An antibody Fv against a DUF2922 domain-containing protein

The starting design is an antibody Fv whose loops rest against the strands and neighbouring loops of its target, a DUF2922 domain-containing protein from Tissierellia.

Starting design: VH: QVQLVQSGAEVKKPGASVKVSCKGSGYDISVDVLHWVRQAPGQRLEWIGEIDAEDGKPYYNQKFKGRVTLTVDISASTAYMELSSLRSEDTAVYYCARPIPELEYLGLFGVWGQGTLVTVSS VL: DVVMTQSPLSLPVTPGEPASISCRSSQSLSNSNGQNGLNWYLQKPGQSPQLLIYGASNRYSGVPDRFSGSGSGTDFTLKISRVEAEDVGVYYCMQVLSSSFTFGQGTKVEIK

Target, possibly one domain of the full protein: MENAKLQMIFKNEEDRRVTFSVDDPKDDLTGEEVRNTMDTIVDTNVFFSAGGNIILPTGARIIRTTIEEMEI

Co-folded model of the target and the binder:
């Protein structure tokens, strides 16, 4: 079984890292769609960030975890 | 299972330095932000700072700025907190902690190390 | 820094009875979306702190439903509907809004 998480990584006004994770991103998610979502997060500025607003998208990644069952 | 295992207790004299280690296992420390918190005997918890293990950039509580240094050795999966110019008021249990990954932006410390007692006495 | 003030500081309780802990902040911990930067931890004797409640009212995974949190702005409450022996320890509120996180003094819950 494969589980996937999308991480969207930002910096805030104090140059501190803020990461948002989304479980089970759609299979055909594009980099453009991700960047547009990240830009919206910055523009709306509705999420908590210690010490300041989120201001800069710095990266995104998909983390995939697979479980292989062993027969015994 | 995700674990943070810290180095053993330390006894120091005023003016010395101490370096506490925090080894992570069961996850990839290189994409983590690690926090440090202390608790002097009978006192409230006190946040020391954080370090982004990915870029090595720390952020310190102003109270400790100039005396604390946070670092990470990725190859050893170990974070370090060094506190210099020790005073008796620095006697405390020092904890490392990691945020819950899906809720990192909420500042939630989901996994804590077991704590390291640092005693500063003349 | 944002100052966090808890009351009571000591709370002896008979098992099976409710408990209520107050936490007040020197500044509002609410954003315009109604999210609250206020978390609750329990530190059992001889253990590291463990997360109970986040965002003022959300139970963390595995936390029994007898724990509930409420409040907004500067006033927050943690309630235990029926205290059990395993609930003894020191309860801390923590704010995560400002540049430096700060904790309340702690409320020691113990069986009388």
């Amino acid at each position: 079984m494969e589980n996937a998480k999308l991480q969207m990584i930002f910096k805030n006004e104090e140059d501190r890292r803020v990461t948002f994770s989304v479980d089970d991103p759609k299979d055909d998610l594009t980099g453009e769609e991700v960047r547009n979502t990240m830009d919206t997060i910055v523009d709306t500025n509705v999420f908590f960030s210690a010490g300041g607003n989120i201001i800069l998208p710095t990266g995104a990644r998909i983390i995939r975890t697979t479980i292989e069952e062993m027969e015994i | 299972q995700v674990q943070l295992v810290q180095s053993g207790a330390e006894v120091k004299k005023p003016g010395a330095s101490v370096k506490v280690s925090c080894k992570g296992s069961g996850y990839d420390i290189s994409v983590d932000v690690l926090h440090w918190v202390r608790q002097a005997p009978g006192q409230r918890l006190e946040w020391i700072g954080e370090i982004d293990a990915e870029d090595g950039k720390p952020y310190y509580n102003q109270k400790f700025k100039g005396r604390v240094t946070l670092t990470v050795d990725i190859s050893a999966s170990t974070a370090y907190m060094e506190l210099s110019s020790l005073r008796s008021e620095d006697t405390a249990v020092y904890y490392c902690a990691r945020p819950i990954p899906e809720l990192e932006y909420l500042g939630l410390f989901g996994v804590w190390g077991q704590g390291t007692l640092v005693t500063v006495s003349s | 820094d944002v100052v966090m003030t808890q009351s009571p500081l000591s709370l002896p309780v008979t098992p099976g009875e409710p408990a209520s802990i107050s936490c007040r902040s020197s500044q509002s911990l609410s954003n315009s979306n109604g999210q609250n930067g206020l978390n609750w931890y329990l530190q059992k004797p001889g253990q590291s702190p463990q997360l109970l409640i986040y965002g003022a009212s959300n139970r963390y995974s595995g936390v029994p439903d007898r724990f509930s949190g409420s409040g907004s702005g500067t006033d927050f409450t943690l309630k235990i509907s029926r205290v059990e022996a395993e609930d003894v320890g020191v309860y801390y509120c923590m704010q995560v809004l400002s540049s430096s996180f700060t904790f309340g003094q702690g409320t020691k819950v113990e069986i009388k």

Residues are numbered sequentially along each chain, without an antibody numbering scheme. Heavy CDR-H2 sets the acidic E50, D52, E54 and D55 against a basic patch of target K11, R16, R17 and R61. Heavy Y59 and light S99 both contact target E14 and R16, heavy Y105 lies against target F20, and the light chain meets the target loop from V46 to G51.

Every structure and outcome here is computed, and none has been confirmed by experiment.

1. Q: Could you tell me whether light G37R improves the predicted affinity? A: No, it drops. Light G37, in CDR-L1, only grazes target F48, and with arginine there the binder cannot be placed with confidence. There may be no room for a long, charged side chain, though no reliable contacts are available to show it. The starting sequence remains the working design.

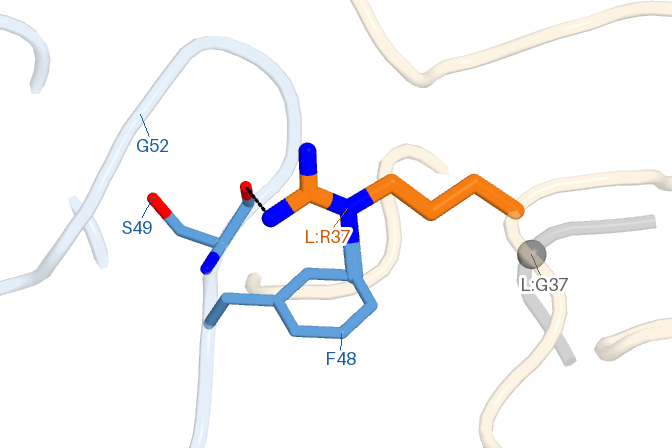
Light G37R near target F48, S49 and G52, with the old side chain gray, the new one orange and target residues blue. Each close-up shows one of several predicted models, with close polar atoms joined by dashes; only those that persist from model to model count as bonds in the text.

2. Q: What happens to binding in the light L97A variant? A: It is predicted to stay put. In CDR-L3, light L97 rests on target F48 and shares a backbone hydrogen bond with target G51. Alanine still reaches F48, though the bond drops out. The full bulk of leucine seems dispensable, but with nothing gained, leucine stays.

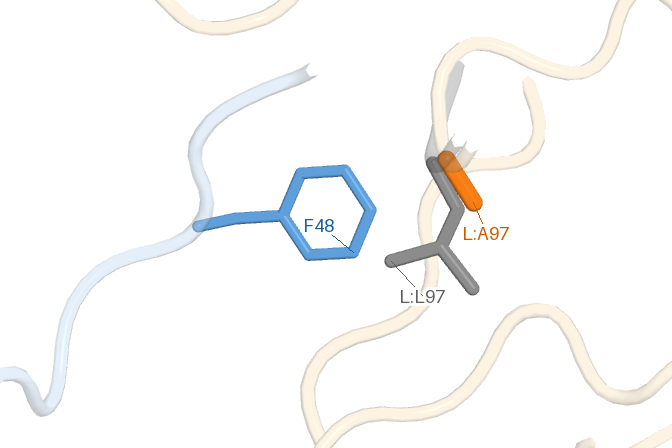
Light L97A beside target F48.

3. Q: True or false: heavy D28S would outperform the working design in binding the target. A: False, the two tie in the prediction. Neither aspartate nor serine makes lasting contact with the target from this CDR-H1 position, which probably explains why removing the charge matters little. The mutation is left behind.

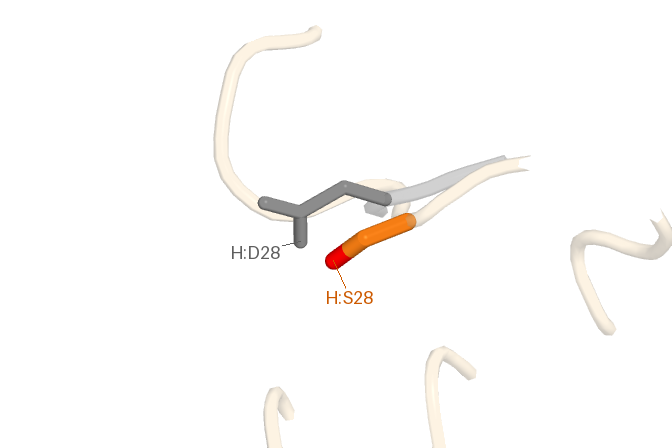
Heavy D28S, with no target residue near enough to be drawn.

4. Q: Can you say whether heavy G107N improves affinity for the target? A: Yes, predicted affinity improves. The CDR-H3 glycine has no steady partner, whereas asparagine just reaches target A50. So faint a contact hardly explains the gain, and replacing a flexible glycine may also steady the loop. Heavy G107N joins the working design.

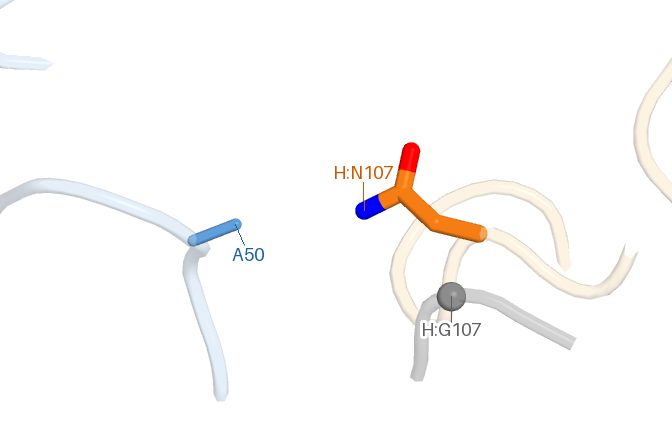
Heavy G107N beside target A50.

5. Q: What happens to binding with heavy Y59D? A: It is expected to go down. The CDR-H2 tyrosine hydrogen-bonds to target E14 and lies against both E14 and R16. Aspartate trades all this for a salt bridge to R16. Elsewhere, CDR-H3 gains contacts with target V18 and A50 but loses others with T19 and F48, and heavy D52 loses its salt bridge to target K11. The new charge pair apparently cannot replace the ring, so tyrosine stays.

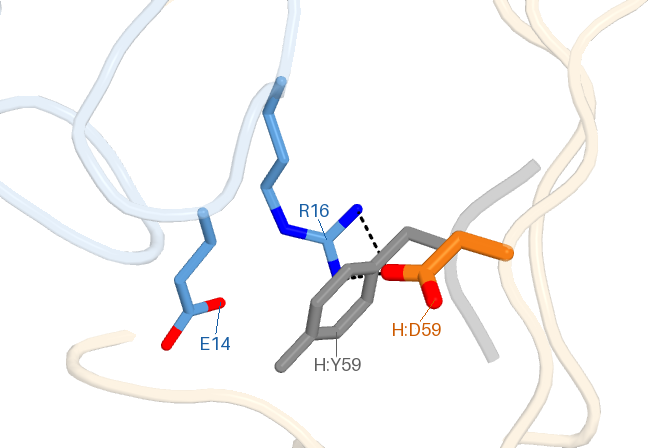
Heavy Y59D with target E14 and R16.

6. Q: True or false: the light N36Y variant would bind better than the working design. A: False, a tie is predicted. Asparagine at this CDR-L1 position only brushes target F48, and tyrosine does no more. An aromatic ring can pair well with phenylalanine, but this one seems poorly placed to do so. The working design is unchanged.

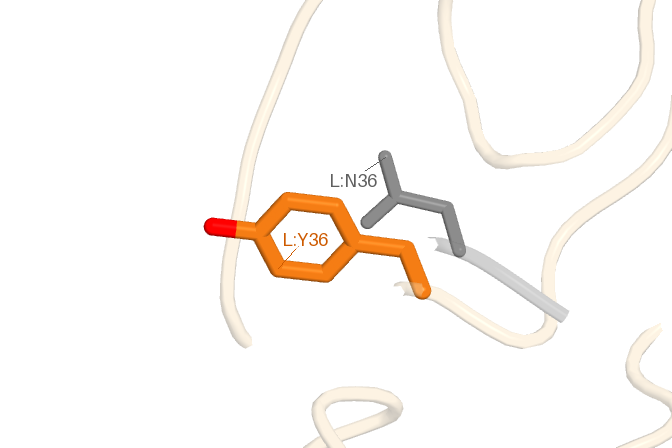
Light N36Y, with no target residue close enough to appear.

7. Q: Would you tell me whether heavy E54L improves affinity? A: No, computed affinity is steady. Heavy E54, in CDR-H2, forms salt bridges with target R17 and R61, while leucine merely skims them. The contacts do not explain why this costs so little, though exposed salt bridges often barely repay the cost of shedding water. Glutamate is retained.

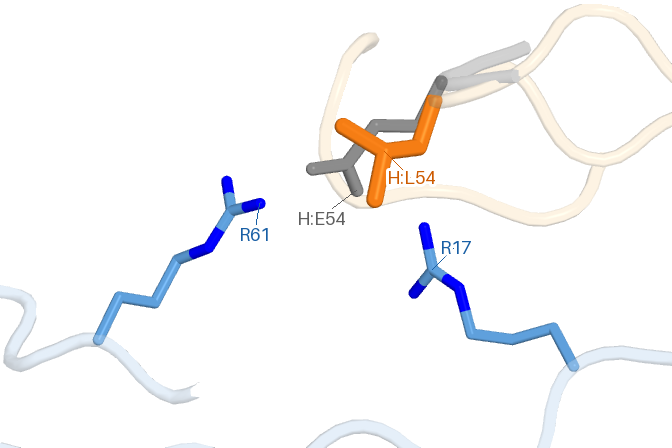
Heavy E54L with target R17 and R61.

8. Q: What becomes of binding in the light L97S variant? A: It likely stays put, by the prediction. Serine keeps the backbone hydrogen bond to target G51 and gives up leucine's packing against target F48. Together with step 2, this suggests that the side chain here contributes little. Leucine remains in the working design.

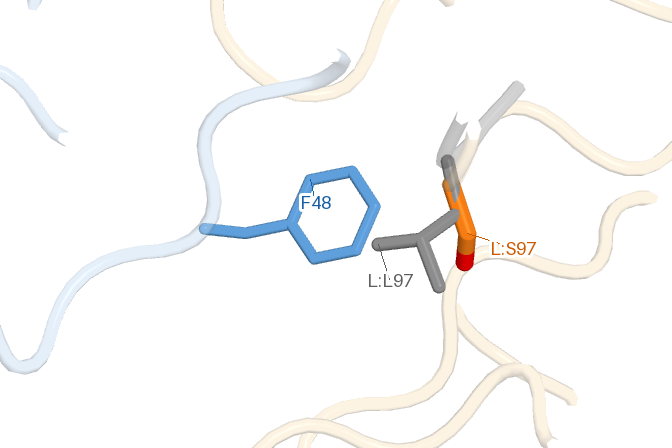
Light L97S beside target F48.

9. Q: True or false: heavy Y59E with heavy L106W would outperform the working design. A: False, the pair is predicted to underperform. Glutamate loses the tyrosine's hold on target E14 and R16 and sits near the similarly charged target D15. In CDR-H3, tryptophan lies on target F48 as leucine does, while light L97 loses its contact with that ring and nearby hydrogen bonds rearrange. Step 5 makes the missing tyrosine a plausible cause, but the two effects cannot be separated. Neither mutation is kept.

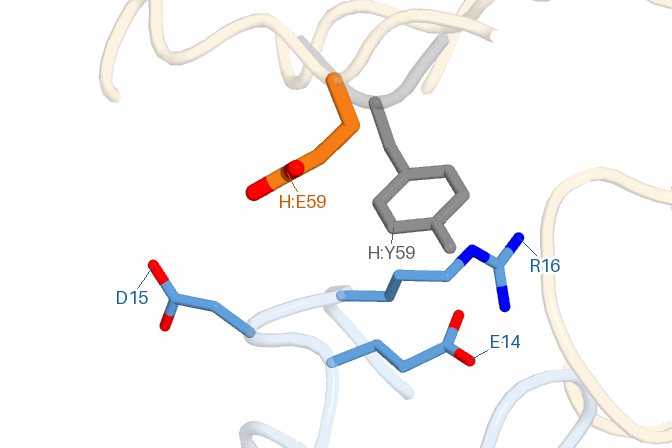
Heavy Y59E with target E14, D15 and R16.

10. Q: Could you say whether heavy E104M with light S99Y improves affinity? A: No, modelled affinity drops. In CDR-H3, methionine exchanges a hydrogen bond to the target T19 backbone for contact with target F47. In CDR-L3, serine bonds to target E14 and, through its backbone, to R16. Tyrosine bonds to R16 and presses on R16, A50 and G51, but lets go of E14. The pose shifts, and heavy Y59 loses E14 too. The added packing may come at the expense of this polar network, though neither mutation can be blamed alone. Both are dropped.

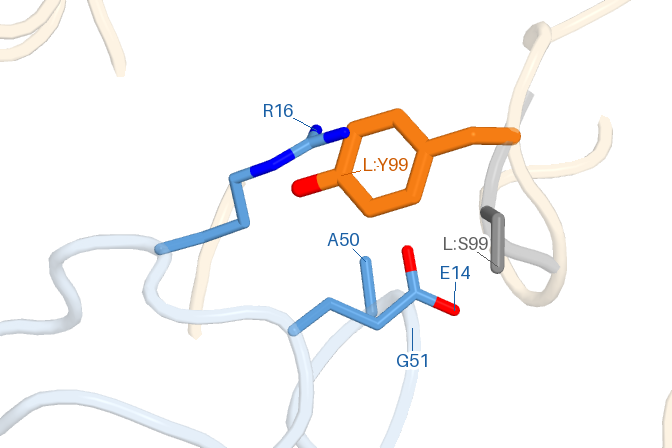
Light S99Y among target E14, R16, A50 and G51.

11. Q: What happens to binding with heavy D32Q? A: It is expected to hold level. Aspartate and glutamine alike only graze target R17 from CDR-H1, so the charge seems to do little here. Heavy E104 loses its hydrogen bond to the target T19 backbone without evident cost. The working design keeps aspartate.

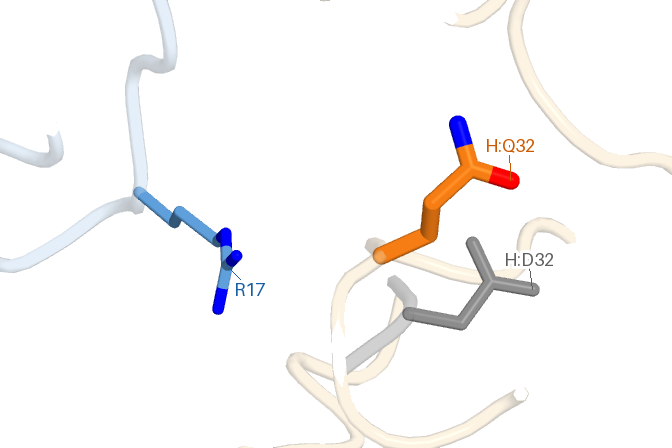
Heavy D32Q near target R17.

12. Q: True or false: heavy K57N with heavy P99L would outperform the working design. A: True, the pair is predicted to bind better. In CDR-H2, lysine lies against target D15 and forms a salt bridge with it, whereas asparagine hydrogen-bonds to both its side chain and its backbone. Heavy position 99, in CDR-H3, has no lasting target contact before or after. Further along that loop, heavy E102 settles against target K5 and S21, though close to the like charge of D23. A closer polar fit, a loop freed of proline, or both could be responsible. Both mutations are carried forward.

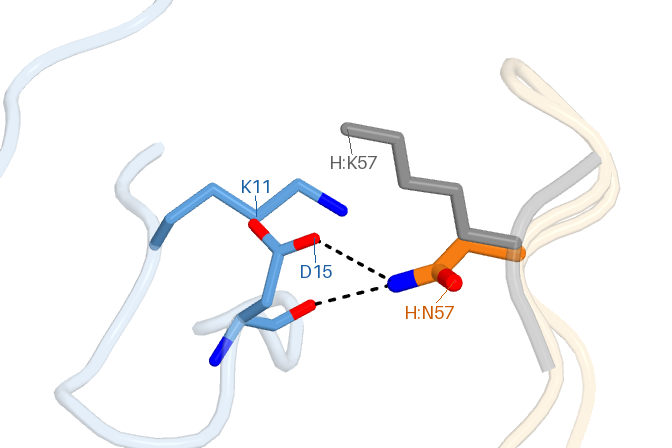
Heavy K57N with target K11 and D15.

13. Q: Can you tell me whether light L97Y with light S99R improves affinity? A: No, predicted affinity falls sharply. Tyrosine preserves leucine's contacts with target F48 and G51. Arginine replaces serine's hydrogen bonds with a salt bridge to target E14, but lies against the positive target R16. Heavy V33, Y59 and Y105 also lose contacts with target R17, E14 and T19, respectively. Repulsion and crowding are plausible causes, although neither mutation is tested alone. Both are discarded.

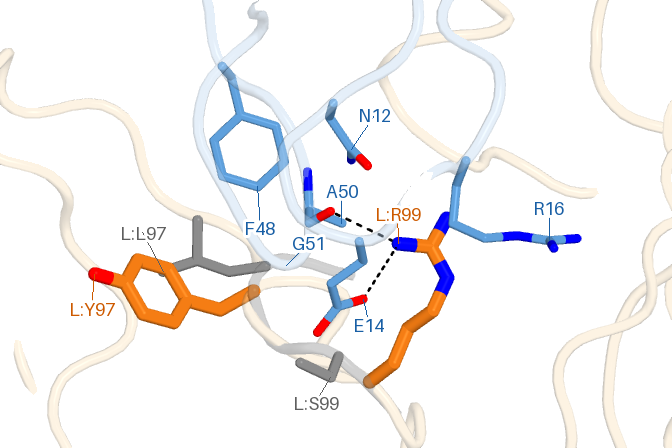
Light S99R and L97Y with target N12, E14, R16, F48, A50 and G51.

14. Q: What happens to binding when heavy N57Y accompanies heavy Y105V? A: It is predicted to go down steeply. In the working design, heavy N57 hydrogen-bonds to target D15, while heavy Y105 pairs its backbone with target T19 and rests on F20 and F48. The variant yields no trustworthy placement, so its contacts cannot be read. Added bulk beside D15 or the loss of the CDR-H3 ring could each do harm. Neither mutation is adopted.

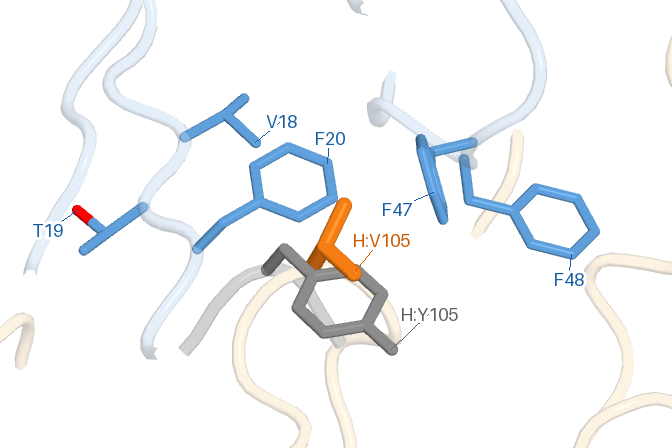
Heavy Y105V with target V18, T19, F20, F47 and F48.

15. Q: True or false: heavy V33Q would beat the working design in binding. A: False, it is predicted to fall far short. The CDR-H1 valine sits against target R17, whereas glutamine finds no steady partner. Heavy V31 loses its backbone bond to R17, and heavy D52 and D55 lose their salt bridges to target K11. New contacts with target D23, R61 and I63 do not compensate. A compact, nonpolar side chain here may help seat the neighbouring acids, and valine stays.

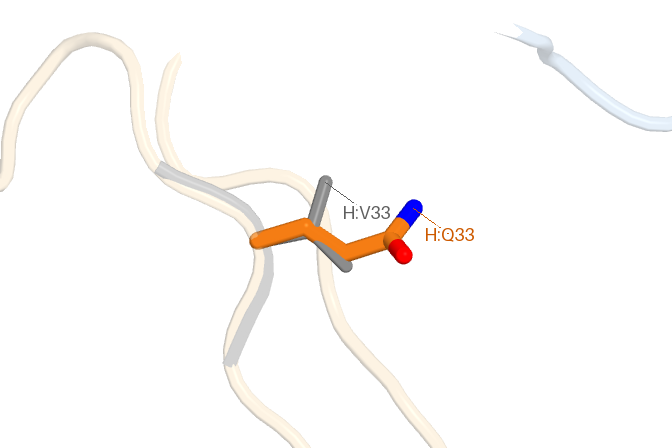
Heavy V33Q, with the old binder laid onto the new pose and no target residue near enough to be drawn.

16. Q: Would you say that light L97I with light S99T improves affinity? A: No, computed affinity drops a long way. Isoleucine retains the contacts with target F48 and G51. Threonine keeps the backbone bond to target R16 but touches E14 without serine's hydrogen bond. These modest changes do not fully explain so large a loss. Both new side chains branch close to the backbone, which might strain CDR-L3. The pair is set aside.

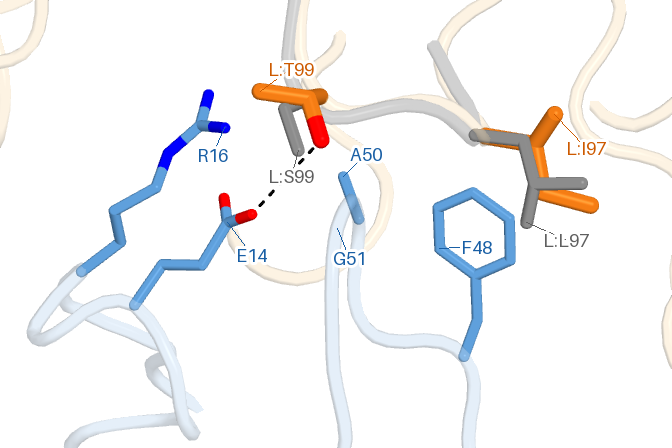
Light S99T and L97I with target E14, R16, F48, A50 and G51.

17. Q: What happens to binding in the heavy Y105W variant? A: It is predicted to go up. Tryptophan keeps tyrosine's backbone bond to target T19 and its packing against F20 and F48, and it also reaches F47. The larger ring probably covers this aromatic cluster more fully, outweighing a lost contact between heavy E102 and target S21. The mutation enters the working design.

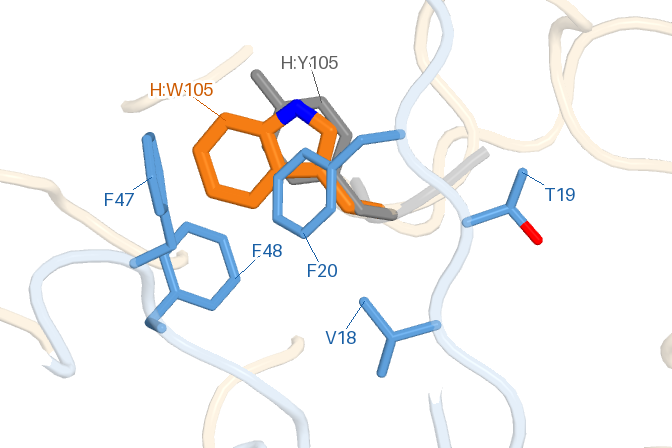
Heavy Y105W with target V18, T19, F20, F47 and F48.

The best design overall carries heavy K57N, P99L, Y105W and G107N, with the light chain unchanged. It is predicted to bind far better than the starting design, and its interface is modelled with moderate confidence.

Final design: VH: QVQLVQSGAEVKKPGASVKVSCKGSGYDISVDVLHWVRQAPGQRLEWIGEIDAEDGNPYYNQKFKGRVTLTVDISASTAYMELSSLRSEDTAVYYCARLIPELEWLNLFGVWGQGTLVTVSS VL: DVVMTQSPLSLPVTPGEPASISCRSSQSLSNSNGQNGLNWYLQKPGQSPQLLIYGASNRYSGVPDRFSGSGSGTDFTLKISRVEAEDVGVYYCMQVLSSSFTFGQGTKVEIK

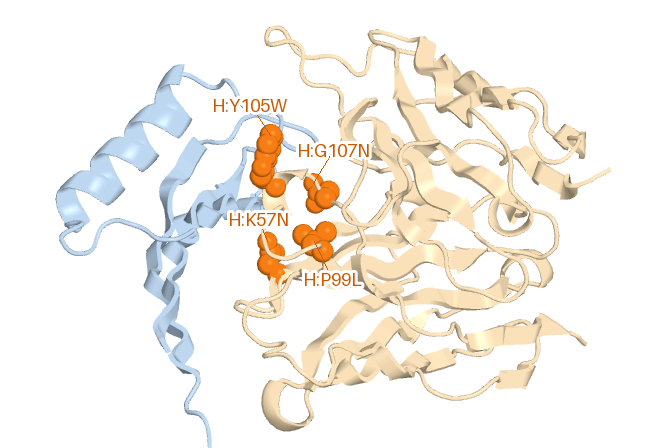
The whole final complex, with the target pale blue, the binder pale orange and side chains that differ from the start as orange spheres.

What, then, does this target want from a binder? The predictions favor a large aromatic residue at heavy 105, with its backbone bonded to target T19 and its ring across F20, F47 and F48. Nearby, they prefer asparagine to glycine at heavy 107. On the charged face, they favor a compact valine at heavy 33 against target R17, with CDR-H2 acids facing the basic patch. They also favor tyrosine at heavy 59 and, apparently, a small serine at light 99, each hydrogen-bonded to target E14. Asparagine at heavy 57, facing target D15, and leucine at heavy 99 are supported only as a pair.

The predictions argue against acids at heavy 59, glutamine at heavy 33 and arginine at light 37. Every variant that enlarges light S99 also fares worse, although each carries a second mutation. The single substitutions tried at heavy 28, 32 and 54 and at light 36 and 97 make little predicted difference, so those positions appear to offer more freedom.